The starting design was an 87-residue helical minibinder that rested its first and third helices on a largely hydrophobic, helical surface of armadillo repeat-containing protein 7-like isoform X2 from Parasitengona.

Target sequence, possibly one domain of the protein: MKRTRKVYCEKERFEYLKQLLHEFQVTKNNDAKRQVLANLANFCYDPINYDHMRKLNLISILLDLLSESNADIVEYAIAGLCNLSPDAKNVQIIVEYNGIDKIVNCIDEQKPQITISAITTLIHVINNIEPSFQRHTNKEPGYNISRENKRIKQQI

Starting binder: DEDEREEKIEEILEALELFELLLEAFAEEADDDDEDILEELSSRFRYFLNKIIKADEDNDDDGLEYLFVIFKDFVAEITYFIVDIIN

This is the structural model for those sequences.
Amino acid sequence: MKRTRKVYCEKERFEYLKQLLHEFQVTKNNDAKRQVLANLANFCYDPINYDHMRKLNLISILLDLLSESNADIVEYAIAGLCNLSPDAKNVQIIVEYNGIDKIVNCIDEQKPQITISAITTLIHVINNIEPSFQRHTNKEPGYNISRENKRIKQQI
Amino acid sequence: DEDEREEKIEEILEALELFELLLEAFAEEADDDDEDILEELSSRFRYFLNKIIKADEDNDDDGLEYLFVIFKDFVAEITYFIVDIIN
Repeated sequence: MKRTRKVYCEKERFEYLKQLLHEFQVTKNNDAKRQVLANLANFCYDPINYDHMRKLNLISILLDLLSESNADIVEYAIAGLCNLSPDAKNVQIIVEYNGIDKIVNCIDEQKPQITISAITTLIHVINNIEPSFQRHTNKEPGYNISRENKRIKQQI
Repeated sequence: DEDEREEKIEEILEALELFELLLEAFAEEADDDDEDILEELSSRFRYFLNKIIKADEDNDDDGLEYLFVIFKDFVAEITYFIVDIIN
């Protein structure tokens, strides 16, 4: 006798989210593409999905979508980032992928919903950023030595 | 519709006021040198925010467009500065 367990539900949720992202990436139907992205953005609201979305590299994908010409795509992408940004690990990834510039570039008085989501995401970035250990820049040993010492002292 | 436009800008202004409050909170907690810079940034932020409010009150759509282009660069500058002092 077999019963479904919470562990199996989490694996099935990850596979469902993975399939949803794959459909977004391969579909040639623009209405389906928008709907799938809206669904992904909605799943970003629940913190139980944050680790799944990190494993799927969704943050970098959403950041790249902010430069799309389709306003619905941009709106759903920034909504997804806003929903992910209460988490410190997600904020670290946003900052590492040049997310601050990409999010700021969405600010437009003619697009209030996108603009509110962008500002709210930046507020979350500021509120949830934690000291970086090493991977914030491409800089080499001199920078690393100075930042490493500062990071260690802050942890004490 | 003018009423709908006013409501859209007001929601944006509410988000910007929250961003300003966050900037002020970081200024209060910062070291002396960073505090001076954050206070200057906060003063400049309020200045531009007041210009946006004025342009909206005057229905100056071209002015609003111009101000938002400048202001978003300034929001980026503030965000980077705060992220850098935490790192």

Along binder helix 1, K8, I12, A15, L16, F19, L22 and F26 followed the target helix running from P112 to N127. Helix 3 extended from binder L64 and F68, beside target E109, past target V104 and I100, to binder I86 at the target's I129–P131 loop. All structures and outcomes here are model predictions, with no experimental testing behind them. Each variant was made from the working design, meaning the best one up to that point.

## Variant 1: F68M

Binder F68, on helix 3, lay against target I107 and E109. With methionine there, the design ranked worse. M68 kept E109 but lost I107, suggesting that a narrow, flexible side chain covered this patch less well than the ring.

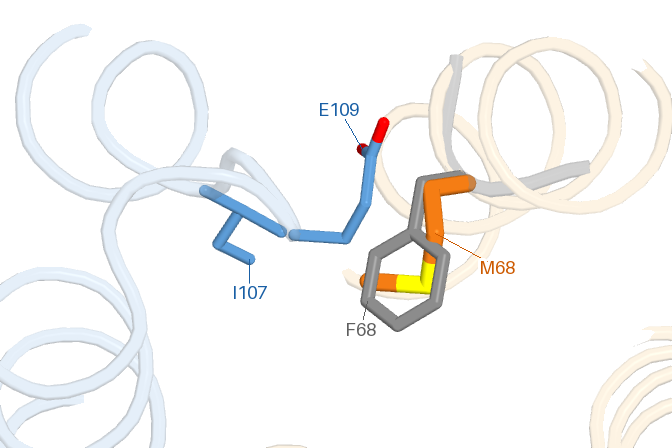
F68M beside target I107 and E109, with the old side chain in gray, the new one in orange and target residues in blue. Here and below, any dashes link polar atoms that lie close in one sampled model; a bond that most other predictions lack is treated as absent in the text.

## Variant 2: F26Y

This mutation added a hydroxyl to binder F26, a helix 1 residue touching target I126. The ranking was essentially unchanged, so F26 stayed. Y26 still met I126 and also hydrogen-bonded to its backbone, a gain that may only have repaid the cost of taking those groups out of water.

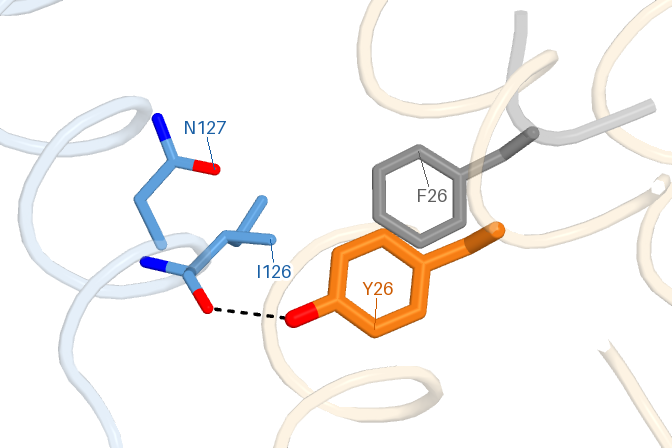
F26Y with target I126 and N127.

## Variant 3: K8W/Y80L

Binder K8 on helix 1 touched target P112, while Y80 on helix 3 lay against I100 and D101 and hydrogen-bonded to the latter. The double mutant underperformed badly in silico. W8 still met P112, but L80 kept only I100. New contacts from binder K72 to the I107 backbone and from binder V83 to target V95 did not compensate. Losing D101 is a plausible cause, although the bulky tryptophan may also have contributed.

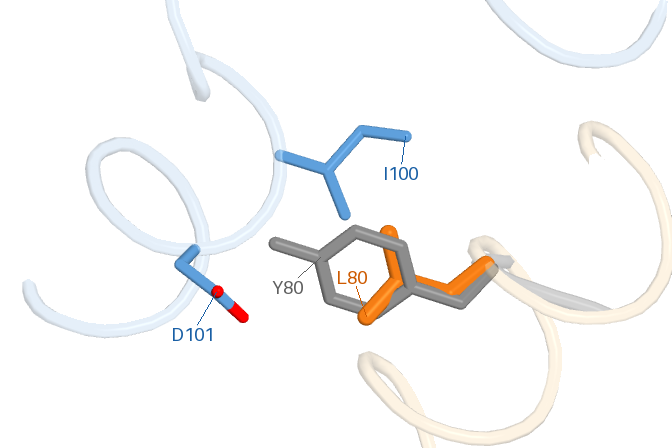
Y80L with target I100 and D101.

## Variant 4: F19M

In the middle of helix 1's contact strip, binder F19 leaned on target I123 and I126. Changing it to methionine sharply decreased predicted affinity. The binder shifted, and M19 touched L122 and I123 but not I126. The broad, rigid ring probably helped fix the helix in place.

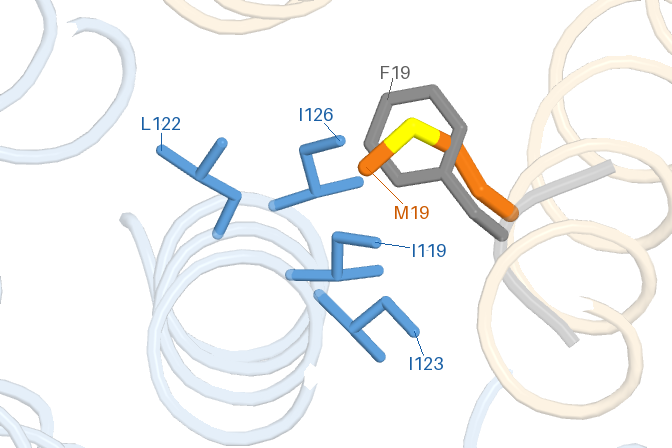
F19M among target I119, L122, I123 and I126.

## Variant 5: L18M/L64Q

Binder L18 on helix 1 only grazed target I123, and L64 on helix 3 rested against E109. This pair ranked far worse. M18 remained marginal, Q64 had no consistent partner, and the binder moved. Its F68 lost target I107, although K72 gained a hydrogen bond to that residue's backbone. L64 may have helped seat this end of helix 3, but the two mutations were not separated.

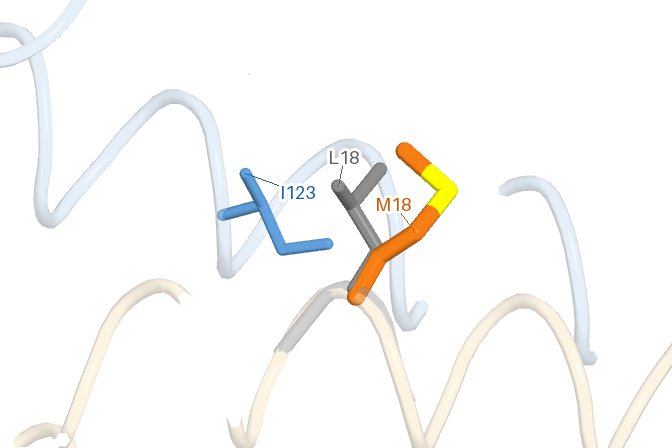
L18M near target I123.

## Variant 6: F68Y

Tyrosine added a hydroxyl to the binder ring that contacted target I107 and E109. Predicted affinity fell steeply, and the binder could no longer be placed reliably. That left no contacts to interpret, though the site may lack room or a partner for the hydroxyl. Together with F68M, this suggested a preference for a plain aromatic ring.

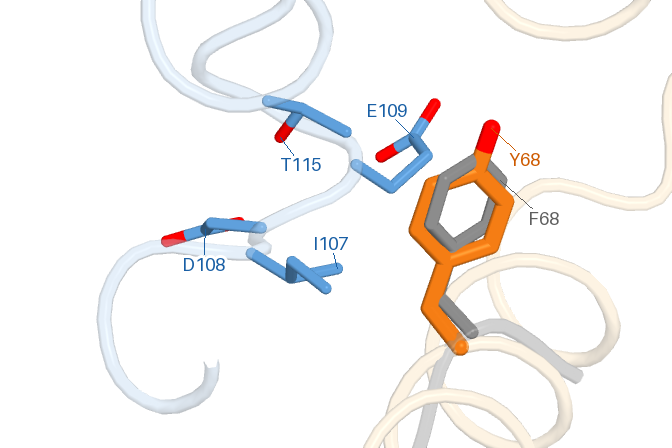
F68Y with target I107, D108, E109 and T115.

## Variant 7: I9N/I12S

Two helix 1 isoleucines became polar: binder I9, which brushed target E109, and I12, which nestled against P112, T115 and I116. The variant ranked much worse, and its binding arrangement was uncertain. Removing the hydrophobic bulk of I12 is the likelier explanation, but asparagine and serine could also have weakened the helix itself.

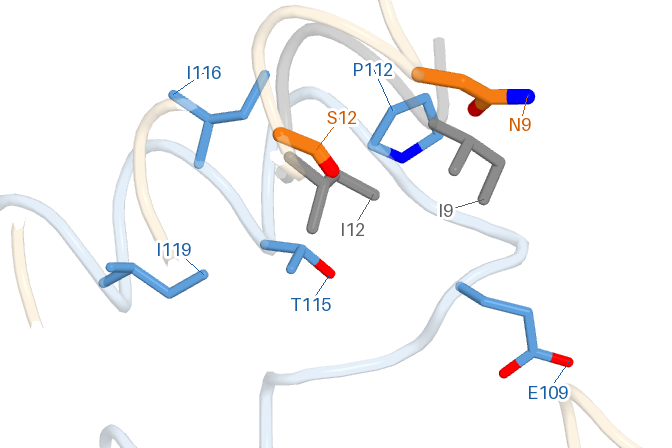
I9N/I12S laid onto the earlier pose, with target E109, P112, T115, I116 and I119.

## Variant 8: N87Q

The binder's C-terminal N87, just beyond helix 3, made only glancing contact with target E130, P131 and S132. Glutamine outperformed it in silico, and N87Q became part of the working design.

Q87 hydrogen-bonded to target Q92 and lay against I129, so the extra methylene apparently gave the amide the reach it needed. The binder also shifted, and its E65 no longer sat close to target E109. Separating those negative charges may have helped.

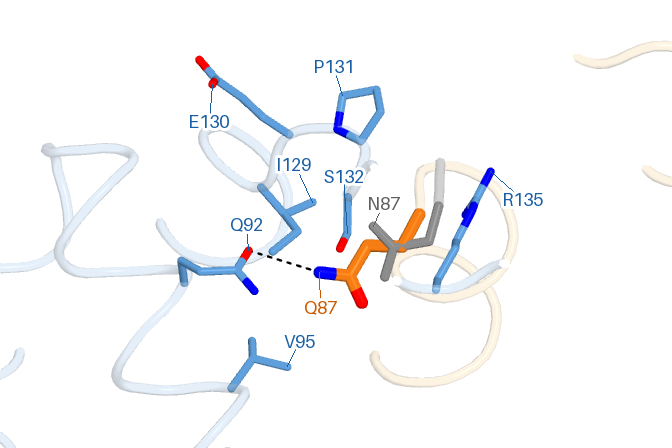
N87Q with target Q92, V95, I129, E130, P131, S132 and R135.

## Variant 9: R5N/T79F

Binder R5 on helix 1 had no regular target contact, whereas T79 on helix 3 sat between target I100 and I126. Mutating both caused a large decrease in predicted affinity and left no dependable model of the complex. Phenylalanine was probably too large for the space threonine occupied, though an effect of R5N could not be excluded.

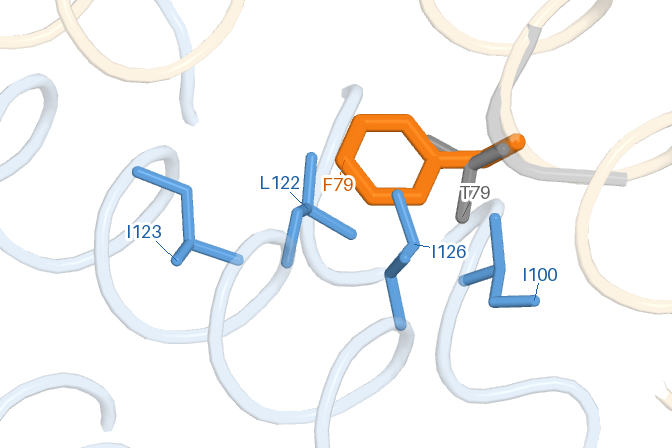
T79F laid onto the earlier pose, with target I100, L122, I123 and I126.

## Variant 10: F48I

Binder F48 belonged to helix 2 and did not consistently touch the target. The isoleucine variant ranked about level with the working design and was not kept. I48 found no lasting contact either, as expected of a position outside the binding face.

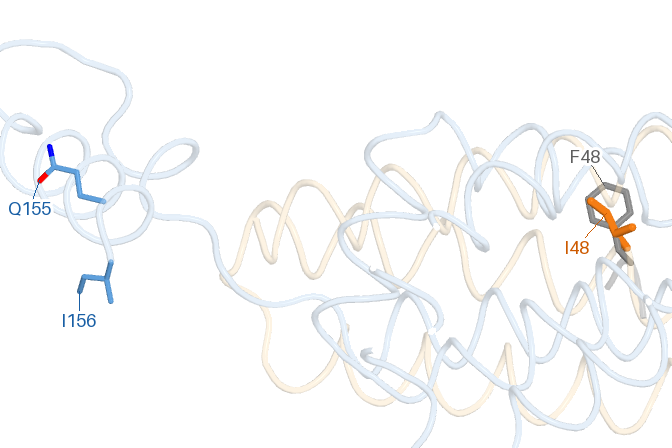
F48I with target Q155 and I156.

## Variant 11: L67W

Although on helix 3, binder L67 had no stable target partner. Tryptophan left predicted affinity about where it was, and leucine stayed. W67 did not engage the target either. Elsewhere, binder L64 met target E109 and K72 hydrogen-bonded to the I107 backbone, while binder E65 again approached the like-charged E109. These small changes may have offset one another.

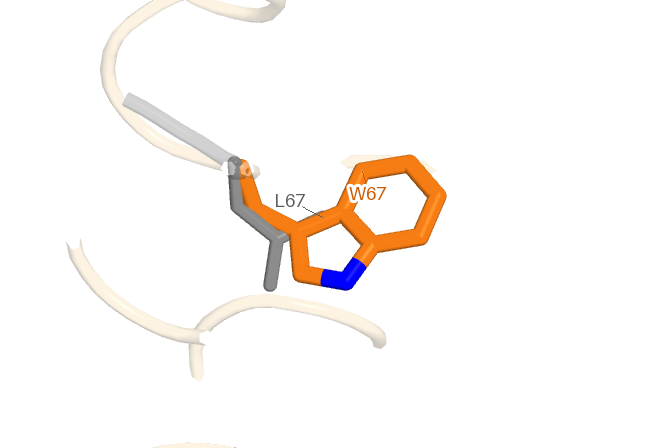
L67W, with no target residue close enough to be drawn.

## Variant 12: E77N/Y80T

Both mutations fell on helix 3, where binder E77 lacked a steady contact and Y80 engaged target I100 and D101. The result ranked far worse. T80 only skimmed I100 and lost D101 altogether. N77 hydrogen-bonded to target R151, and binder I37, L41 and R44 picked up target N149, I152 and I156, respectively.

Those additions near the target's C-terminus did not rescue the design. As with Y80L, the missing D101 hydrogen bond was a likely cause, again confounded by a second mutation.

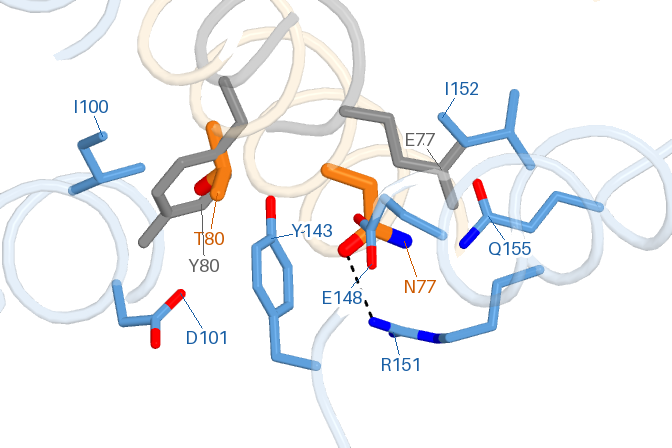
E77N/Y80T with target I100, D101, Y143, E148, R151, I152 and Q155.

## Variant 13: Y80H

Here binder Y80, the partner of target I100 and D101, was changed alone. Histidine performed comparably in silico and was not adopted. H80 preserved both the packing against I100 and the hydrogen bond to D101. Since leucine and threonine had each lost that bond, the position seemed to suit a ring able to deliver a hydrogen-bond donor to the carboxylate.

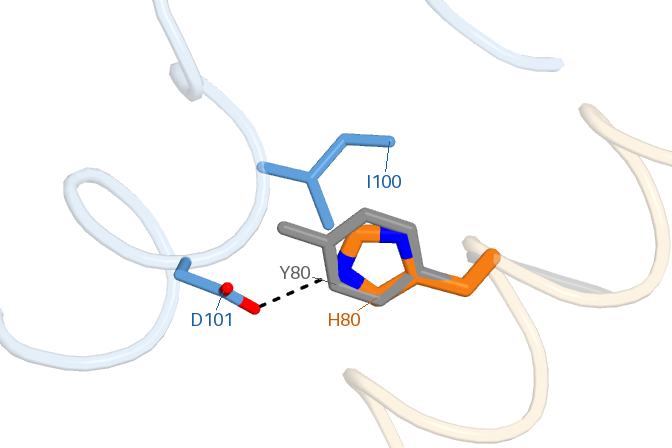
Y80H with target I100 and D101.

## Variant 14: F19Q

Glutamine replaced the binder ring that covered target I123 and I126. This variant underperformed by a wide margin, and no trustworthy placement emerged. A polar amide is a poor match for two isoleucines. Because nonpolar methionine had also fared badly, the shape of F19 probably mattered along with its hydrophobicity.

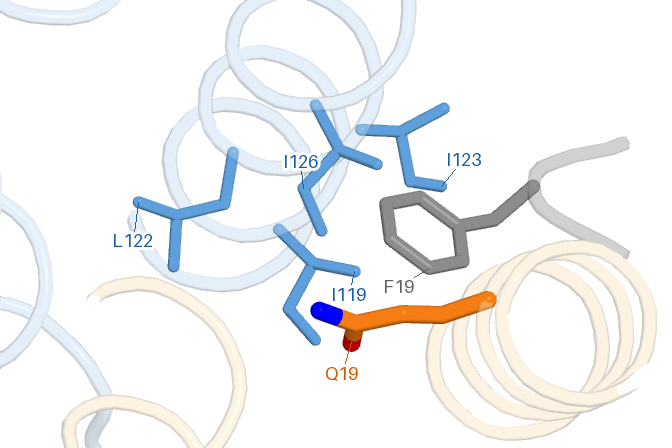
F19Q among target I119, L122, I123 and I126.

## Variant 15: A15M/Q87D

Binder A15 on helix 1 touched target I119, and Q87 held the contacts with Q92 and I129. Predicted affinity dropped substantially with the two mutations. M15 still met I119, but the binder shifted. D87 exchanged the glutamine's contacts for a hydrogen bond to the target's S132 backbone and a salt bridge with R135. Exposed salt bridges often contribute little, and this one may have drawn the terminus out of a better position.

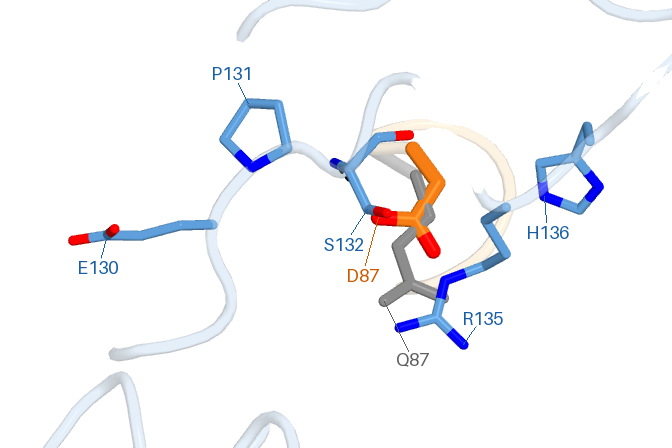
Q87D with target E130, P131, S132, R135 and H136.

## Variant 16: L22A/T79V

Binder L22 on helix 1 contacted target I123, I126 and N127, while T79 on helix 3 contacted I100 and I126. The pair ranked better and was carried into the working design.

A22 only lightly touched the leucine's former partners, and binder F26 lost I126. However, V79 kept both of its target contacts and added L122, and binder V83 reached target V95. Valine has nearly threonine's shape, with a methyl replacing the hydroxyl, which plausibly suited this tight hydrophobic site. Trimming L22 may also have let the helices settle differently, so neither mutation can take sole credit.

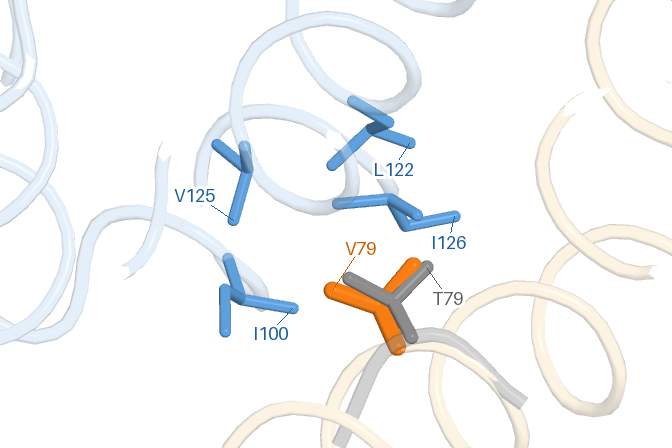
T79V among target I100, L122, V125 and I126.

## Variant 17: A15M

Binder A15, against target I119, was now mutated alone. The ranking hardly moved, and alanine was retained. M15 reached target I116 and T120 as well as I119, but the cost of ordering a flexible side chain may have cancelled the extra packing. This tolerance pointed to Q87D as the main problem in variant 15, although the background had since changed.

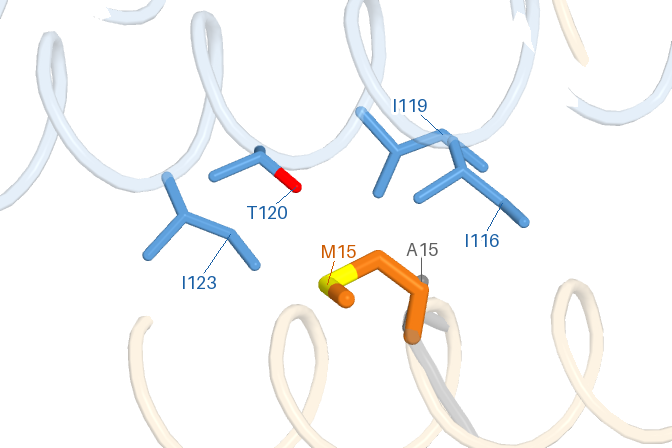
A15M with target I116, I119, T120 and I123.

## The resulting design

The best design was L22A/T79V/N87Q, which ranked better than the start and had a confidently predicted interface.

Final binder: DEDEREEKIEEILEALELFELALEAFAEEADDDDEDILEELSSRFRYFLNKIIKADEDNDDDGLEYLFVIFKDFVAEIVYFIVDIIQ

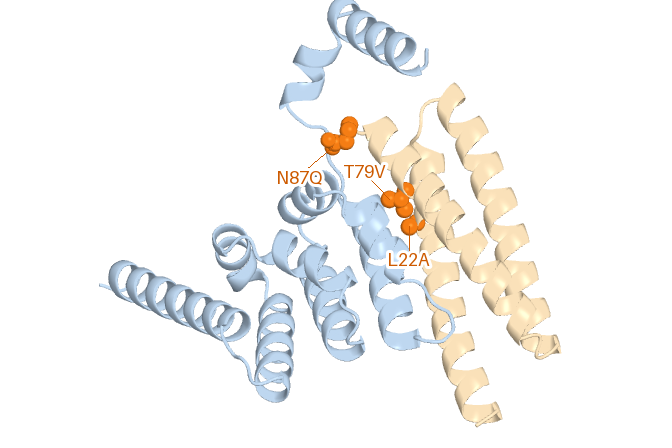
The final complex, with the target in pale blue, the binder in pale orange and the side chains that differ from the start as orange spheres.

## What this target wants from a binder

The predictions favored two helices covering the target's hydrophobic surface, with hydrogen bonds around the edge. The clearest preferences were for phenylalanine at binder position 19, against target I123 and I126, and at position 68, against I107 and E109. Paired mutations also supported a hydrophobic residue at binder position 12 and a small, branched, nonpolar one at 79, between target I100, L122 and I126.

At the edge, binder position 80 suited tyrosine or histidine, either of which could cover target I100 and hydrogen-bond to D101. Position 87 did best with glutamine reaching target Q92 and I129.

The predictions argued against flexible or more polar replacements for F19 and F68. With less certainty, they also disfavored bulk at 79, polar residues at 12 and 64, aspartate at 87 and loss of the D101 hydrogen bond. Extra contacts at 15 and 26 brought no clear gain, nor did changes off the binding face at 48 and 67. Matching each side chain's size and polarity to its site appeared to matter more for predicted affinity than adding contacts.